# Recognition of Arabidopsis PAP11 by a minibinder

The target is probable plastid-lipid-associated protein 11, chloroplastic (PAP11), from *Arabidopsis thaliana*.

Target sequence: CSIFANPAQRAKRKLLELISEEDRGLRTQKDPKKRDEIVNAIESMTVIGRSSITTDDSLSATWRLLWTTEKEQLFIIEKAGLFGTTAGDVLQVIDVNKRILNNVITFPPDGVFFVRSDIDIASPQRVNFRFNSAVLRGKNWELPLPPFGKGWFENVYMDGEIRVAKDIRGDYLIVDRAPYNWTESFV

Starting binder sequence: SPETYLEQAKELLREAKELARQAVEEDRAGNYQEALDLYFQAIWKLLRALFELELALEQETDPSRREQLERLIKELEDKIREYLERARQLEEKLS

All structures here are computed, and every effect on binding is a prediction drawn from the modelled interface rather than a measurement.

## The target helix from Phe75 to Phe83

The first variant combines the binder mutations p.Asp37Leu and p.Leu47Trp, and predicted affinity falls. Binder Asp37 has no stable partner, whereas Leu37 lies against target Trp141. Further along the binder's second helix, Leu47 touches only target Phe83, while Trp47 also reaches Phe75, Ile76 and Lys79. Binder Leu50 loses its contact with target Lys79. The bulky indole may fit poorly despite touching more of the target, although the two mutations cannot be judged separately. The starting sequence remains the working design.

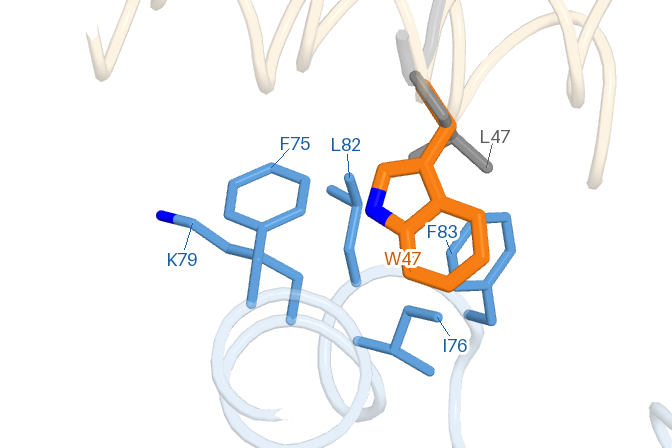
The p.Leu47Trp site, with the old side chain in gray, the new one in orange, and target Phe75, Ile76, Lys79, Leu82 and Phe83 in blue. The close-ups each come from a single predicted structure, whose polar contacts are dashed; the discussion ignores those that don't recur across predictions.

Pairing p.Asp37Leu with p.Leu47Tyr is also predicted to be damaging. Binder Leu37 now only grazes target Glu142 and Leu143. Binder Tyr47 meets the same residues as the tryptophan and hydrogen-bonds to the backbone of target Phe75 and Ile76. A hydroxyl must shed water to enter a largely nonpolar site, and these bonds may not repay that cost, though Leu37 could also contribute. Neither mutation is kept.

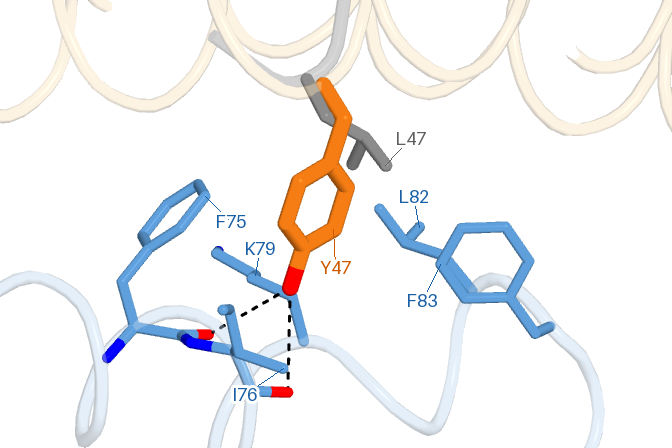
The p.Leu47Tyr site beside target Phe75, Ile76, Lys79, Leu82 and Phe83.

## Binder positions 48 and 88

With p.Arg48Met and p.Arg88Leu together, predicted affinity increases. Neither arginine nor methionine at binder position 48 holds a lasting contact with the target. On the third helix, Leu88 gives up the hydrogen bond from Arg88 to the backbone of target Phe83. Elsewhere, binder Glu91 gains packing and a backbone hydrogen bond with target Asn140, while binder Ile80 leaves target Leu82. These contacts offer no clear explanation for the gain. Both mutations enter the working design.

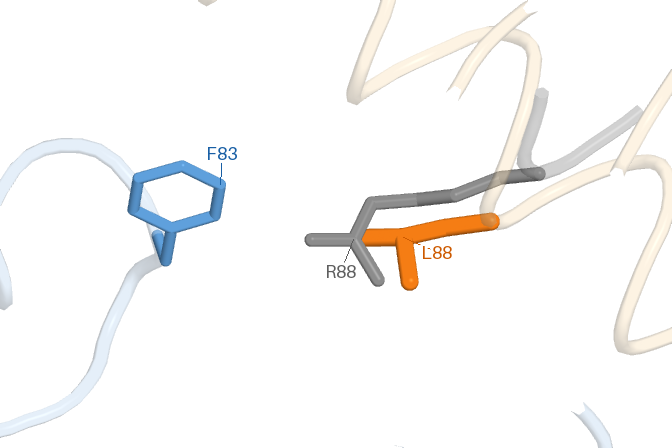
The p.Arg88Leu site with target Phe83.

The single reversion p.Met48Arg has a slightly negative predicted effect. Again, neither side chain engages the target steadily, so the contacts do not account for the difference. A mild preference for an uncharged residue here is one possible reading. Met48 stays.

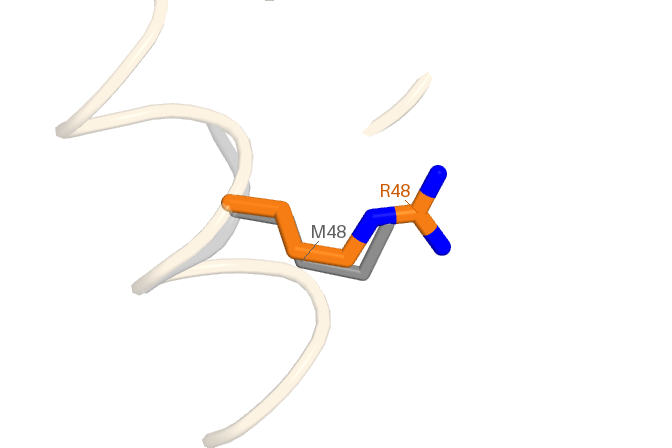
The p.Met48Arg site, with no target residue near enough to be drawn.

## Side chains facing target Phe83

The variant carrying p.Ile43Met and p.Leu47Phe is expected to be a stronger binder. Binder residue 43 rests on target Phe83 before and after. Leu47, which in the working design touches target Phe75 and Phe83, gives way to a ring that also reaches Ile76 and Lys79. Binder Ile80 gains contact with target Phe83, and binder Glu54 is no longer close to the like charge of target Glu78, while binder Leu50 parts from target Lys79.

Phenylalanine covers the same target residues as tryptophan and tyrosine, without the bulk of one or the hydroxyl of the other. That may suit this nonpolar patch, although the accompanying mutations differ. Met43 and Phe47 are both carried forward.

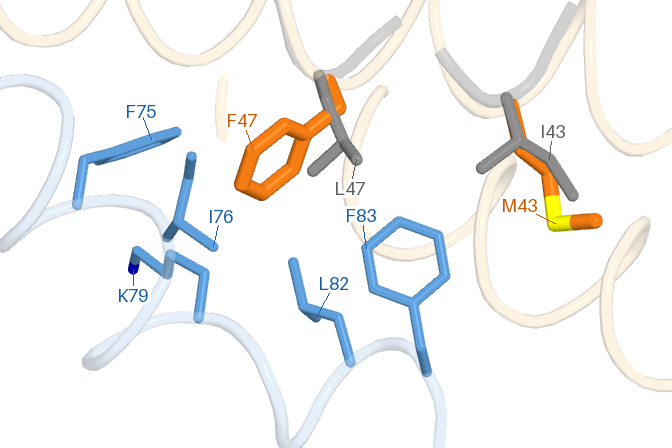
The p.Leu47Phe and p.Ile43Met sites with target Phe75, Ile76, Lys79, Leu82 and Phe83.

On its own, p.Phe47Val is predicted to be damaging. Binder Val47 keeps target Phe83 but falls short of Phe75, Ile76 and Lys79. New contacts elsewhere, including a hydrogen bond from binder Gln33 to the backbone of target Asn140, do not compensate. This isolated change supports the inference that the ring helps by spanning the patch, and the working design retains Phe47.

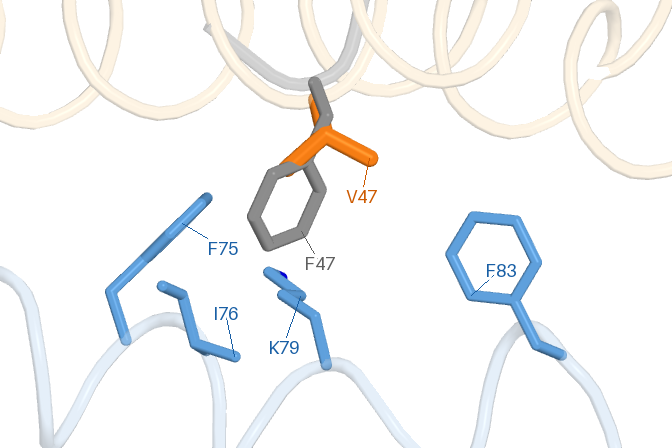
The p.Phe47Val site facing target Phe75, Ile76, Lys79 and Phe83.

Predicted affinity is essentially unchanged by the combination of p.Asp37Leu, p.Met43Ile and p.Leu88Arg. Binder Leu37 settles against target Trp141, which Asp37 only brushes. Binder Ile43 maintains the contact with target Phe83, and Arg88 restores the hydrogen bond to that residue's backbone. Binder Glu91 trades packing against target Asn140 for packing and a hydrogen bond with Trp141. The added contacts bring no net benefit, and the variant is set aside.

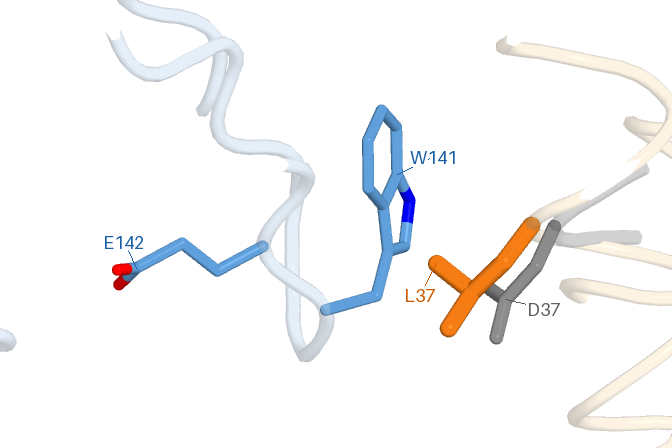
The p.Asp37Leu site near target Trp141 and Glu142.

## The surface around target Glu72 and Ile76

Predicted affinity rises with p.Met48Trp. Where binder Met48 has no consistent partner, Trp48 lies against target Glu72 and Ile76, and the other contacts are unchanged. The broad, rigid indole probably bridges a gap that methionine and arginine leave open, covering the isoleucine and perhaps the aliphatic part of the glutamate. Trp48 joins the working design.

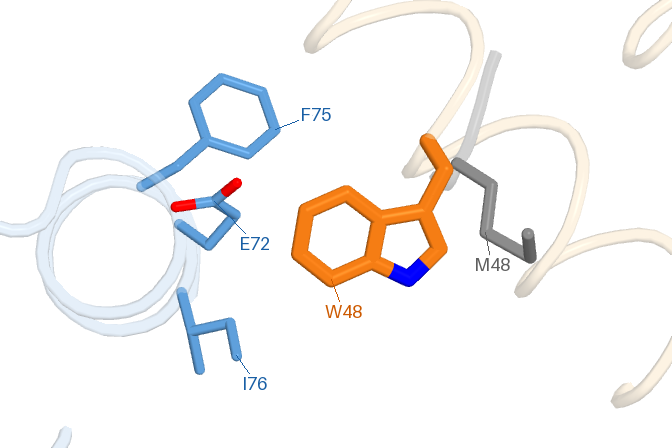
The p.Met48Trp site with target Glu72, Phe75 and Ile76.

For p.Met43Ile, p.Trp48Arg and p.Leu55Glu together, the predicted effect is negative. Binder Ile43 still touches target Phe83, and binder Glu55 forms a salt bridge with target Lys71, but Arg48 forfeits the packing against target Glu72 and Ile76. Binder Gln41 also loses target Leu143, and binder Glu54 comes near target Glu78. Given the earlier single mutations at position 48, removal of the indole is the likeliest cause. None of the three is adopted.

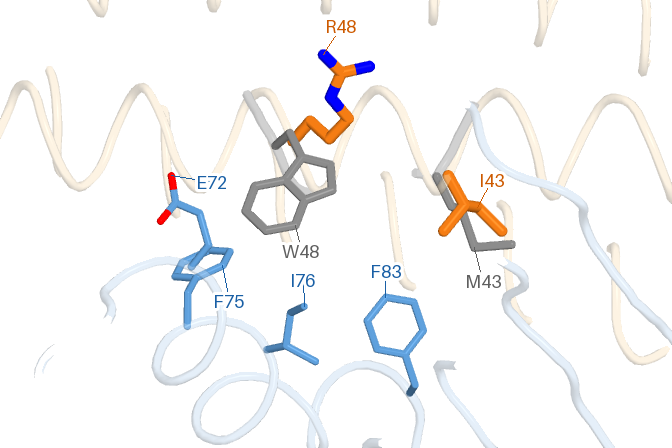
The p.Trp48Arg and p.Met43Ile sites with target Glu72, Phe75, Ile76 and Phe83.

## Contacts with target Trp141, Phe83 and Lys71

A variant with p.Leu36Tyr and p.Arg81Val is expected to be a weaker binder. Binder Tyr36 preserves the leucine's packing against target Trp141 and adds a hydrogen bond to it. Binder position 81 only skims target Leu82 with either side chain. Meanwhile, binder Glu91 loses its hold on target Asn140, and binder Glu54 approaches the like-charged target Glu78. These shifts may matter, but they do not establish a cause or show which mutation is responsible. The working design keeps Leu36 and Arg81.

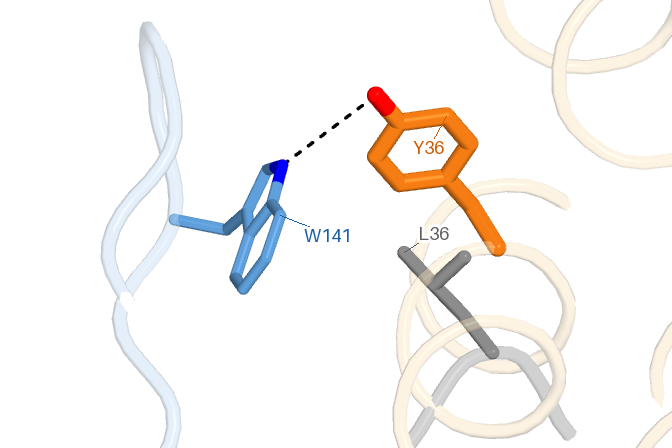
The p.Leu36Tyr site next to target Trp141.

Taken alone, p.Met43Ile is predicted to be tolerated, with no appreciable change. Both side chains sit against target Phe83, suggesting that either aliphatic shape serves. Among the shifts elsewhere, binder Leu55 gains packing with target Lys71 and binder Glu77 loses it with target Leu82. The result points to Phe47 as the main source of the earlier gain shared with Met43. The methionine remains in place.

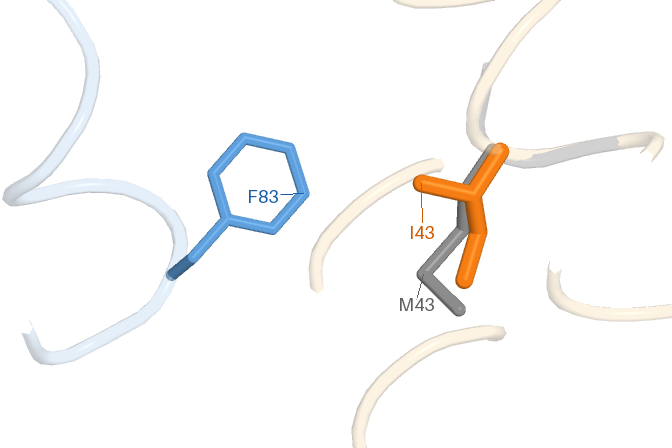
The p.Met43Ile site beside target Phe83.

The mutation p.Leu55Glu likewise leaves predicted affinity about level. Binder Leu55 scarcely reaches target Lys71, whereas Glu55 forms a salt bridge with it. Binder Gln33 and Leu36 take over from Glu91 in contacting target Asn140, and binder Glu54 slips off target Phe75. Ion pairs often yield little because both charges are already well solvated when apart, which may apply here. Leu55 is retained. With p.Met43Ile and p.Leu55Glu each neutral alone, p.Trp48Arg becomes a still likelier explanation for the decline when all three are combined.

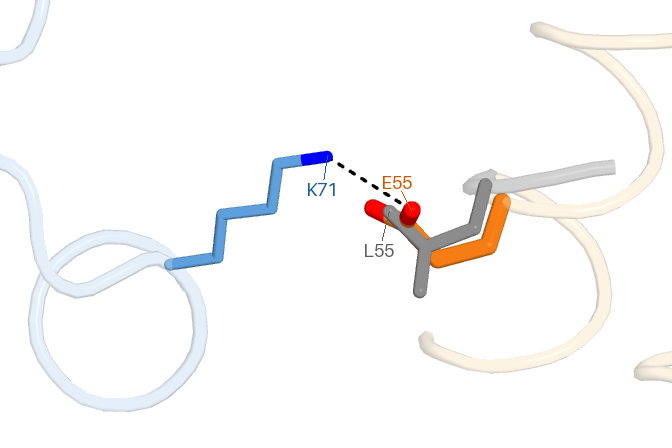
The p.Leu55Glu site with target Lys71.

Together, p.Asp37Leu, p.Leu84Met and p.Leu88Tyr are predicted to be slightly advantageous. Binder Asp37 makes only glancing contact with target Leu143, while Leu37 nestles against both Trp141 and Leu143. On the binder's third helix, Met84 rests on target Phe83 as the leucine does, and Tyr88 makes a hydrogen bond to the Phe83 backbone that Leu88 cannot. In exchange, binder Trp44 loses target Leu136 and binder Glu91 loses target Asn140, which may be why the gain is small. No single mutation can be credited, and Leu37 has already appeared in both neutral and unfavorable combinations. All three pass into the working design.

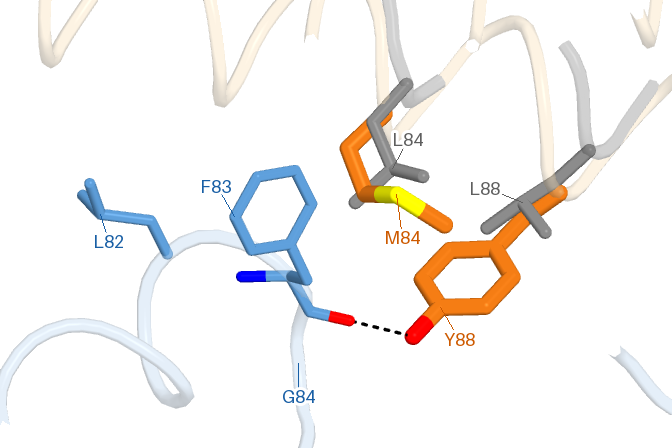
The p.Leu84Met and p.Leu88Tyr sites with target Leu82, Phe83 and Gly84.

The predicted effect of p.Glu58Asp is roughly neutral. Binder Glu58 forms a salt bridge with target Lys71 that the shorter aspartate does not sustain, and the hydrogen bond from binder Tyr88 to the backbone of target Phe83 also disappears. Neither polar contact therefore seems essential. Glu58 is kept.

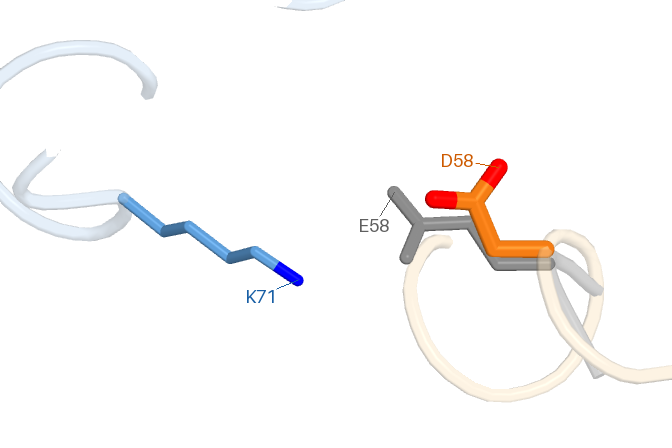
The p.Glu58Asp site with target Lys71.

## The interface as a whole

The best design overall carries p.Asp37Leu, p.Ile43Met, p.Leu47Phe, p.Arg48Trp, p.Leu84Met and p.Arg88Tyr. It is expected to be a far stronger binder than the starting design, and its interface is modelled with confidence.

Final binder sequence: SPETYLEQAKELLREAKELARQAVEEDRAGNYQEALLLYFQAMWKLFWALFELELALEQETDPSRREQLERLIKELEDKIREYMERAYQLEEKLS

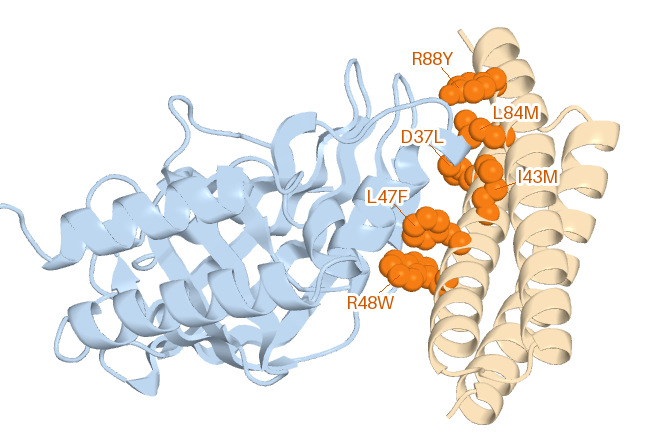
The whole final complex, with the target in pale blue, the binder in pale orange, and side chains that differ from the start as orange spheres.

The predictions favor a binder that lays aromatic side chains along the target's helical surface from Glu72 to Phe83. The clearest evidence concerns two neighboring binder positions. Position 47 does best with phenylalanine, spanning target Phe75, Ile76, Lys79 and Phe83. Position 48 does best with tryptophan, reaching target Glu72 and Ile76.

Around this pair, nonpolar residues at binder positions 43 and 84 flank target Phe83, with methionine and isoleucine interchangeable at 43. Binder Leu36, Leu37 and Phe40 cover target Trp141. Binder Trp44 lies on target Phe113 and Leu145, and binder Phe51 on target Lys71, Glu72 and Phe75. Positions 40, 44 and 51 are never varied, so their importance is inferred from contacts alone. Binder glutamates pair with target Lys71 and Lys79, but adding or removing a salt bridge to Lys71 makes little predicted difference.

The predictions disfavor a small side chain such as valine at binder position 47, and arginine at 48. They also count against tryptophan or tyrosine at 47, each seen only alongside Leu37, and against Tyr36 combined with Val81. Extra hydrogen bonds do not reliably raise predicted affinity for this target, which responds most clearly to rings of suitable size on its nonpolar surface.